# Side-chain changes in a minibinder against a PRC-barrel protein

The target was a PRC-barrel domain-containing protein from Methanobrevibacter.

Target sequence: MENTVAKPNTHRREEKLWSEIKSYQVATNNARILGVLDELIINEKTGKIVDIAVKVEAGRNIHVKGAKRRGDLLLIPFTKIEKVGEFIIVTE

Starting binder sequence: GKIKLPNGEEIEVILVFNPRKRRLRVYYYLGELPLPVEFTDDPEENRRVLEKLAEEFGLDEAVVEAMLEKYERIFRRIYKQLEELEEEEQ

The two are predicted to dock like this:
Amino acid sequence: MENTVAKPNTHRREEKLWSEIKSYQVATNNARILGVLDELIINEKTGKIVDIAVKVEAGRNIHVKGAKRRGDLLLIPFTKIEKVGEFIIVTE
Amino acid sequence: GKIKLPNGEEIEVILVFNPRKRRLRVYYYLGELPLPVEFTDDPEENRRVLEKLAEEFGLDEAVVEAMLEKYERIFRRIYKQLEELEEEEQ
Repeated sequence: MENTVAKPNTHRREEKLWSEIKSYQVATNNARILGVLDELIINEKTGKIVDIAVKVEAGRNIHVKGAKRRGDLLLIPFTKIEKVGEFIIVTE
Repeated sequence: GKIKLPNGEEIEVILVFNPRKRRLRVYYYLGELPLPVEFTDDPEENRRVLEKLAEEFGLDEAVVEAMLEKYERIFRRIYKQLEELEEEEQ
């Protein structure tokens, strides 16, 4: 019998967790702020999330392996997301 | 990604999801004219969008139904992936 502490019965879980990210800010696991999440890129055939598109400031150096720059957007592979909380943390 | 039509023609299809607005934007790239279509999590709204698109491009009802089912499945799969990411936290 599992006795995990149930969170209070406030309604807000599955459907709204990403909406609870206050700023949608994206940073690396070395505390480098990258920018703000714009959209997710989806594979049309599978429905899998391929990349996150992060709006970055001009002239900012890219420190994420596998990321690709497209104008003012930095495309980061979805598999690089390490943690989602107040910040979206990606592995460099 | 690119898809191949029954006539052999390849077109580029770009899907982007805005998690803040819960909208899926589909870009059909016909030549140099991108044609964005937006879907939501309301099936009746999505049907109206697809029926309007089908009229513009001469698609029959069976194609509309198949597209509706496809994008609703993609929408659900996006949410599942986001939920799985959060379950790993706690």

All structures and effects on binding were computed, not measured by experiment.

## The binder's second helix and its neighbours

The first design changed binder Leu82 to Tyr and Glu86 to Asp, with the starting sequence as the template. In the second helix, Leu82 had rested against target Trp18, Ile49 and Phe78, while Glu86 had touched target Leu17 and Trp18, hydrogen-bonding to the latter's backbone. The pair appeared highly detrimental to predicted binding. Tyr82 retained only Trp18, Asp86 grazed target Val84, and nearby binder residues also lost contacts, suggesting a poorly seated helix.

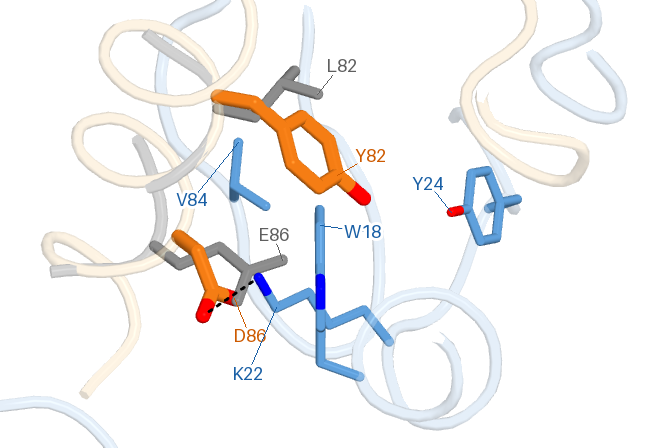
Binder Leu82 to Tyr and Glu86 to Asp, with the old binder laid onto the new pose, old side chains gray, new ones orange, and target Trp18, Lys22, Tyr24 and Val84 blue. Dashes in these pictures mark polar contacts in a single prediction; the text counts only contacts that most of the models share.

The next design changed binder Val16 to Ile and Glu89 to Gln. Val16, in the second strand, had touched target Glu39 and Ile41; Glu89, in the tail, had met target Lys83 and Val84. What these changes did, essentially, was leave predicted binding as it was. Both conservative replacements kept their partners, including a hydrogen bond from position 89 to the Val84 backbone that apparently needed no charge.

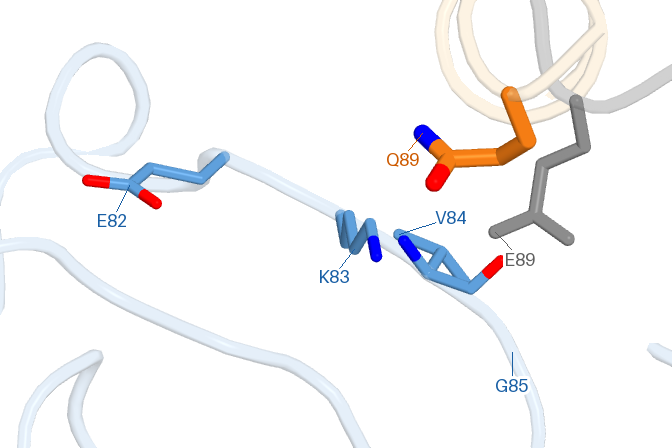
Binder Glu89 to Gln beside target Lys83 and Val84.

Binder Tyr71 was then changed to Glu and Leu85 to Ala, both in the second helix. Tyr71 had no stable partner, whereas Leu85 had nestled among target Trp18, Phe78, Ile81 and Val84. The computed effect on binding was strongly negative. Ala85 scarcely reached Phe78 and probably left this hydrophobic patch uncovered, although Glu71, still away from the target, may have contributed.

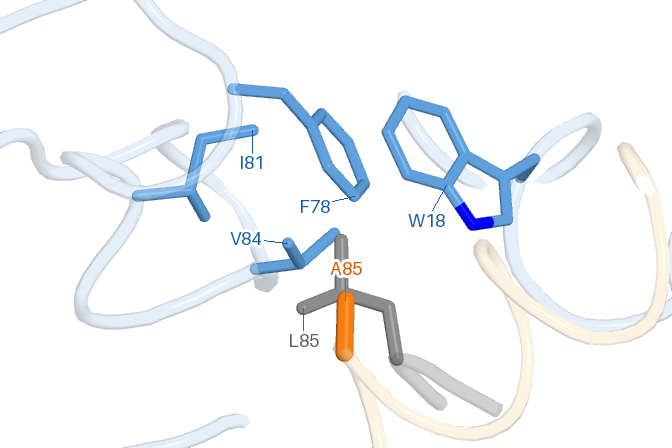
Binder Leu85 to Ala among target Trp18, Phe78, Ile81 and Val84.

Another design changed binder Arg22 to Gln and Glu86 to Leu. Arg22, in the third strand, had made no lasting target contact; Glu86 had lain against target Leu17 and Trp18. The predicted verdict was improved binding, and this design became the template. Leu86 met target Val84, binder Leu82 gained target Leu40, and Gln22 remained free. A nonpolar residue at 86 plausibly suited these hydrophobic surroundings, though neither change was tested alone.

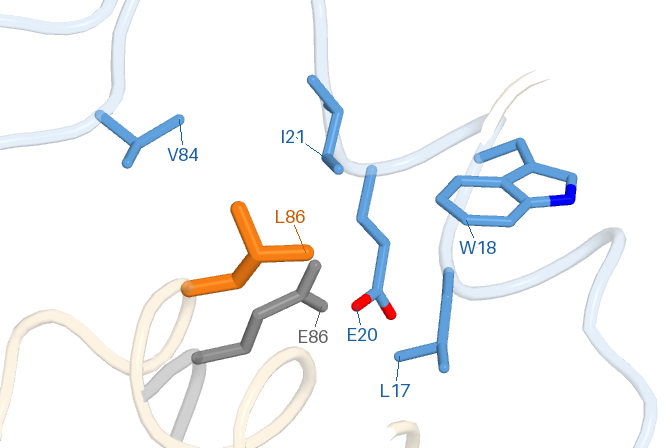
Binder Glu86 to Leu near target Leu17, Trp18 and Val84.

Binder Tyr71, still without a partner, was next changed to Arg, and Leu86, which touched target Val84, back to Glu. This mutant was expected to bind far less avidly than the template. Glu86 returned to target Leu17 and Trp18, and binder Leu82 lost target Leu40. The reversal supported a preference for leucine at 86, but Tyr71 had again been replaced in a poor design and might have mattered to the binder's fold.

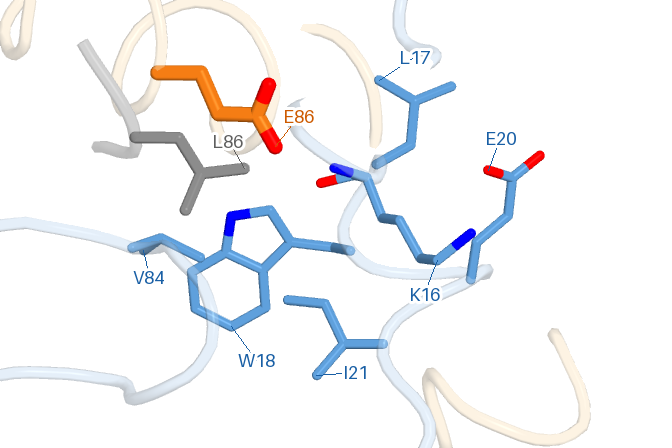
Binder Leu86 to Glu near target Leu17, Trp18 and Val84.

## The binder's strands and loops

Binder Val16 was changed to Ala and Pro19 to Arg. Val16 had contacted target Glu39 and Ile41, and Pro19, in the following loop, target Trp18 and Tyr24. The combination appeared severely detrimental to modelled binding. Ala16 lost Ile41; Arg19 kept Tyr24 and hydrogen-bonded to the backbone of target Leu37 but left Trp18, while binder Arg20 lost Tyr24. The new bond apparently could not repay the lost packing.

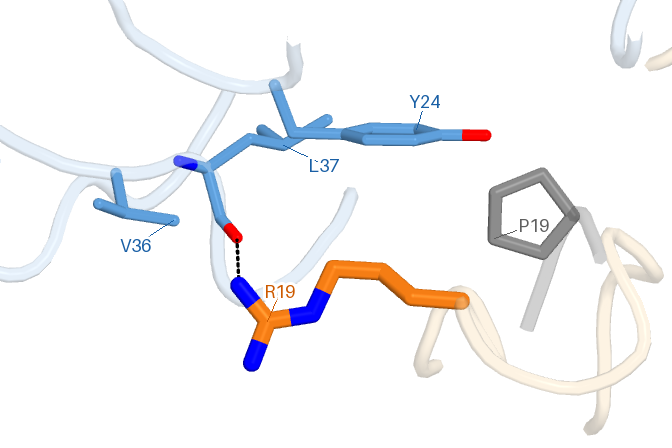
Binder Pro19 to Arg near target Tyr24, Val36 and Leu37, with the old binder laid onto the new pose.

The following design changed binder Gln22 to Tyr and, in the second helix, Tyr79 to Asn. Neither had consistently touched the target. In essence, the changes left computed binding where it stood. Tyr22 leaned on target Trp18 and Asn79 brushed it, so the added aromatic contact was either worth little or offset by removing Tyr79.

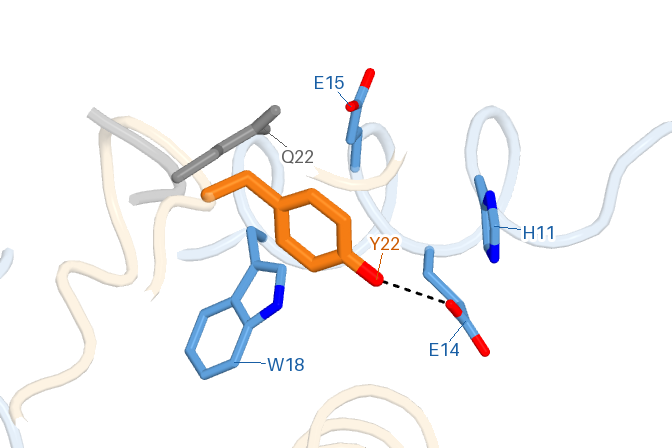
Binder Gln22 to Tyr near target His11, Glu14, Glu15 and Trp18.

In the binder's loops, Arg20 was changed to Val and Asp41 to Tyr. Arg20 had touched target Tyr24 and hydrogen-bonded to the backbone of target Leu37; Asp41 had no regular partner. The predicted effect on binding was negative. Val20 kept Tyr24 but lacked a side-chain donor for the bond, a possible cause of the decline, while Tyr41 only skimmed target His11.

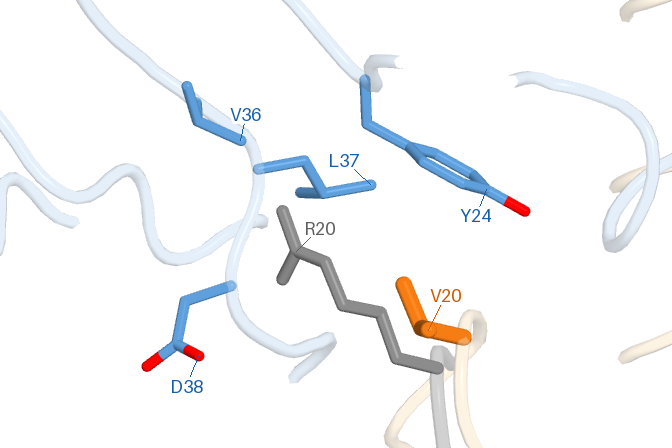
Binder Arg20 to Val beside target Tyr24 and Leu37.

Binder Ile3, in the first strand, was changed to Val, and Leu24, in the third, to Ile. Ile3 had no persistent target contact, and Leu24 had just reached target Ile42. The computed verdict was worsened binding. Val3 grazed target Glu44 and Ile24 lost its marginal contact, differences too small to explain the result.

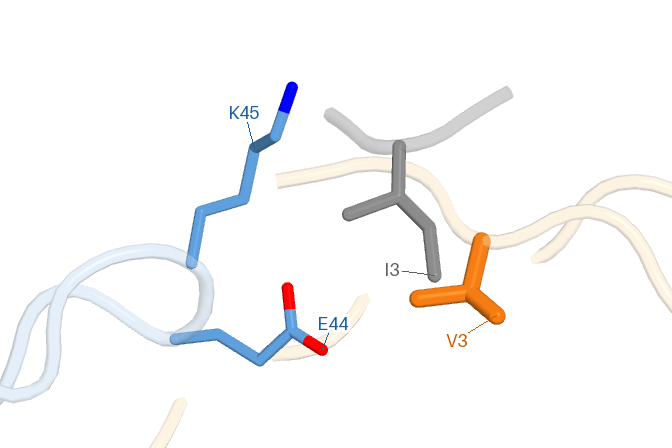
Binder Ile3 to Val near target Glu44 and Lys45.

## The surface around target Trp18, Leu40 and Ile49

Binder Gln81 was changed to Arg and Leu82 to Phe. Gln81 had hydrogen-bonded to the target backbone at Gly47 and Ile49, and Leu82 had sat among target Trp18, Leu40 and Ile49. The mutant was predicted to bind much more weakly than the template. Arg81 lay against target Ile49 and Phe78 without those bonds, while Phe82 touched target Trp18 and Ile21. Lost hydrogen bonding and an oversized ring were both plausible causes.

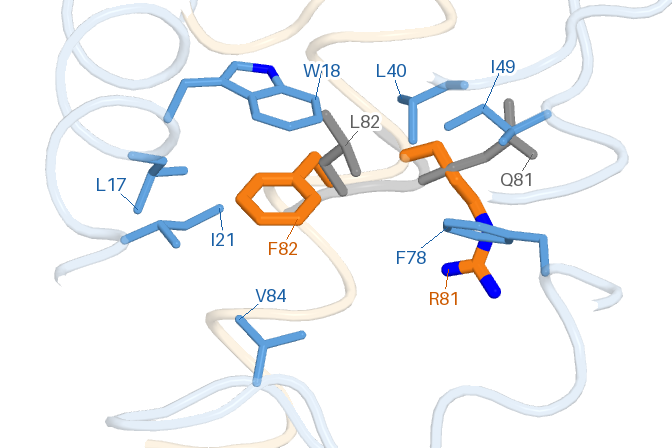
Binder Gln81 to Arg and Leu82 to Phe among target Trp18, Ile21, Leu40, Ile49 and Phe78.

In the same helix, binder Arg76 was changed to Lys and Leu82 to Glu. Only Leu82 had engaged the target, at Trp18, Leu40 and Ile49. The changes appeared very damaging to predicted binding. The complex could not be modelled reliably, but placing a carboxylate in a hydrophobic site seemed a likelier cause than the conservative change at 76.

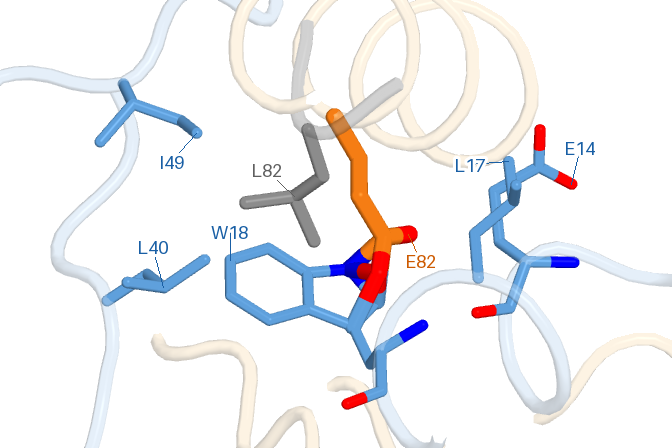
Binder Leu82 to Glu with target Trp18, Leu40 and Ile49.

Binder Pro19, which touched target Trp18 and Tyr24, was changed to Ser, and Ile78, which touched target Ile42, to Pro. What this did was sharply reduce expected binding. No trustworthy arrangement of the chains emerged. Proline lacks a backbone amide hydrogen and may have disrupted the second helix, while serine may have loosened the loop.

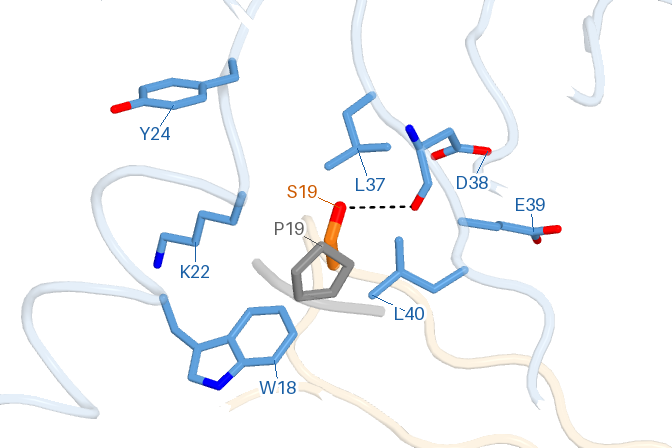
Binder Pro19 to Ser with target Trp18, Tyr24 and Leu40.

Binder Arg77 was next changed to Trp and Leu86 to Arg. Arg77, in the second helix, had hydrogen-bonded to the backbone of target Thr46 and lain by Gly47 and Lys48; Leu86 had touched target Val84. The modelled effect on binding was negative. Trp77 kept only Gly47, and Arg86 exchanged Val84 for target Leu17. Charge at 86 again seemed unfavourable, although its share could not be separated from the tryptophan's.

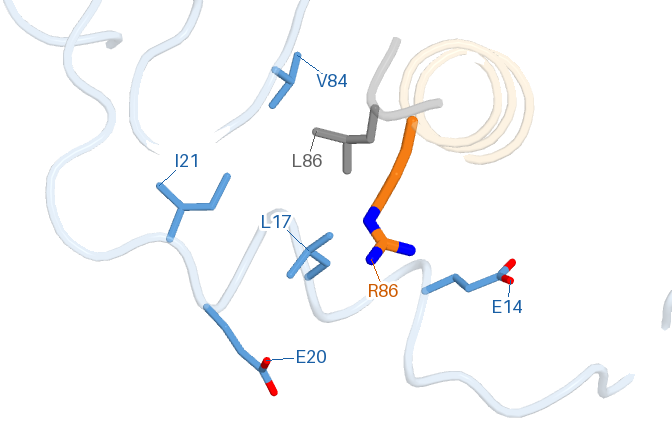
Binder Leu86 to Arg near target Leu17, Ile21 and Val84.

Another design changed binder Phe17 to Trp and Leu86 to Phe. Phe17, in the second strand, had paired backbones with target Leu40 and touched Ile42, while Leu86 had met target Val84. The verdict from prediction was poorer binding. Trp17 kept its contacts and Phe86 added target Leu17 and Trp18, but binder Leu82 lost Leu40. The added bulk may have displaced that leucine.

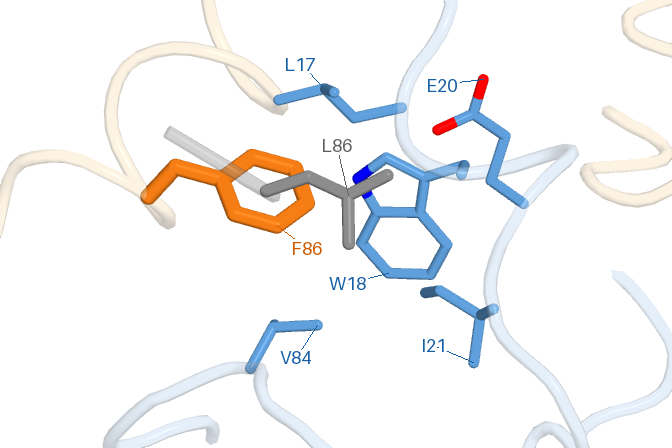
Binder Leu86 to Phe near target Leu17, Trp18 and Val84.

## The target's edge from Ile42 to Lys48

Binder Leu15 was changed to Ala and Glu83 to Gln. Leu15, in the second strand, had paired backbones with target Ile42 and touched Glu44; helical Glu83 had no steady partner. This mutant was expected to bind more avidly than the template, and replaced it. Ala15 preserved those contacts and Gln83 brushed target Leu17. Binder Lys2 gained a backbone hydrogen bond to target Lys45, and binder Leu24 settled against Ile42. The smaller residue perhaps let the sheet approach more closely, though removing the charge at 83 could also have helped.

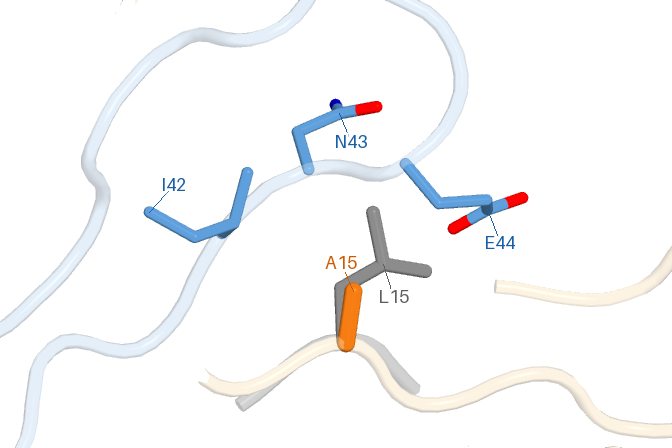
Binder Leu15 to Ala beside target Ile42, Asn43 and Glu44.

On this template, binder Arg77, touching target Gly47, was changed to Lys, and Leu86, now touching target Leu17, Trp18 and Val84, to Phe. The pair appeared inconsequential for predicted binding. Lys77 hydrogen-bonded to the backbone of target Thr46, and Phe86 traded Leu17 for target Ile21. Phenylalanine thus seemed tolerable here, casting suspicion on binder Trp17 in the earlier pairing, although the templates differed.

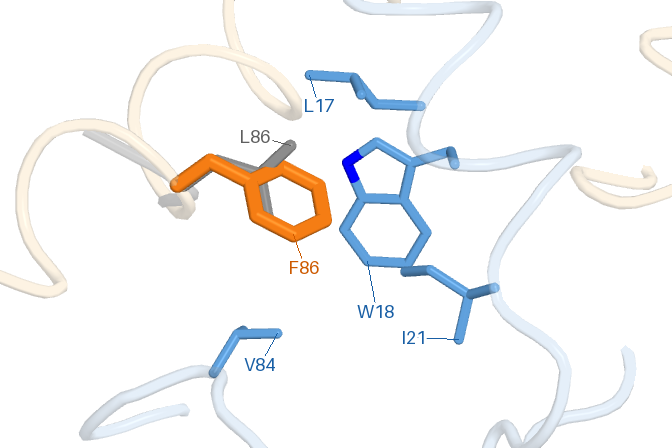
Binder Leu86 to Phe among target Leu17, Trp18, Ile21 and Val84.

Binder Val13, in the second strand against target Glu44, was changed to Ile, and Arg77, against target Gly47, to Glu. What the changes did, basically, was leave modelled binding unaltered. Both positions kept their partners and Glu77 formed a salt bridge with target Lys48, but binder Lys2 lost its bond to target Lys45. Gain and loss may have cancelled.

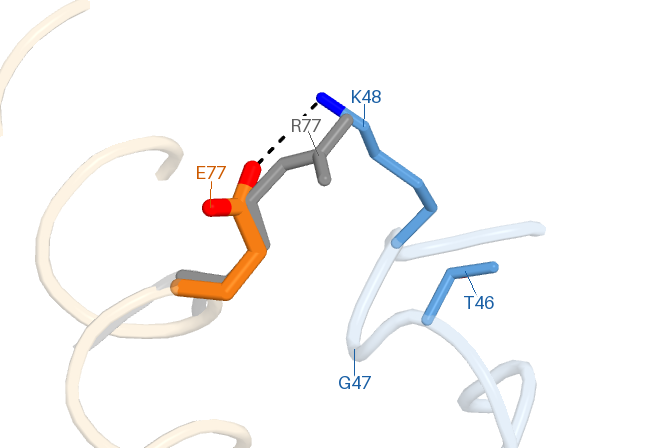
Binder Arg77 to Glu beside target Thr46, Gly47 and Lys48.

## The whole interface

The best design carried Leu15 to Ala, Arg22 to Gln, Glu83 to Gln and Glu86 to Leu. Its interface was modelled with confidence, and it was predicted to bind far better than the starting binder.

Final binder sequence: GKIKLPNGEEIEVIAVFNPRKQRLRVYYYLGELPLPVEFTDDPEENRRVLEKLAEEFGLDEAVVEAMLEKYERIFRRIYKQLQELLEEEQ

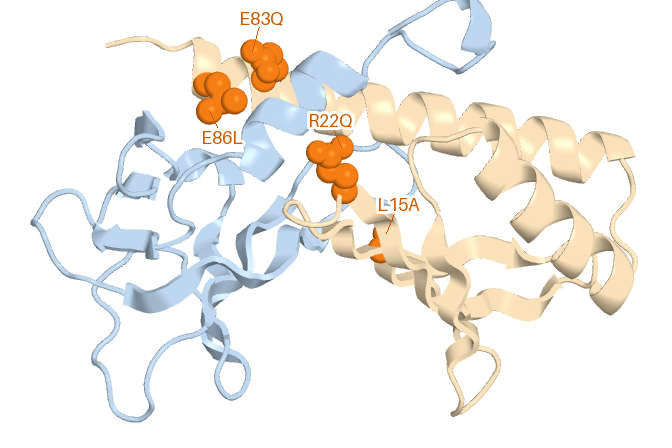
The final complex, with the target pale blue, the binder pale orange and side chains that differ from the start as orange spheres.

The predictions favoured a binder strand whose positions 15 and 17 paired with the backbone of target Ile42 and Leu40, with alanine sufficient at 15, valine or isoleucine at 16, and phenylalanine at 17. In the adjoining loop they favoured keeping binder Pro19 and Arg20 against target Tyr24. Along the binder's helix they favoured Ile78 against target Ile42, Gln81 for bonding to the target backbone, and leucines at 82, 85 and 86 over the hydrophobic surface around target Trp18. Binder positions 22, 77 and 89 accepted some variation.

Because changes came in pairs, individual preferences remained inferences. On that footing, the predictions argued against charge at binder positions 82 and 86, aromatic rings at 82, a truncated side chain at 85, proline within the helix, and charged replacements for Tyr71.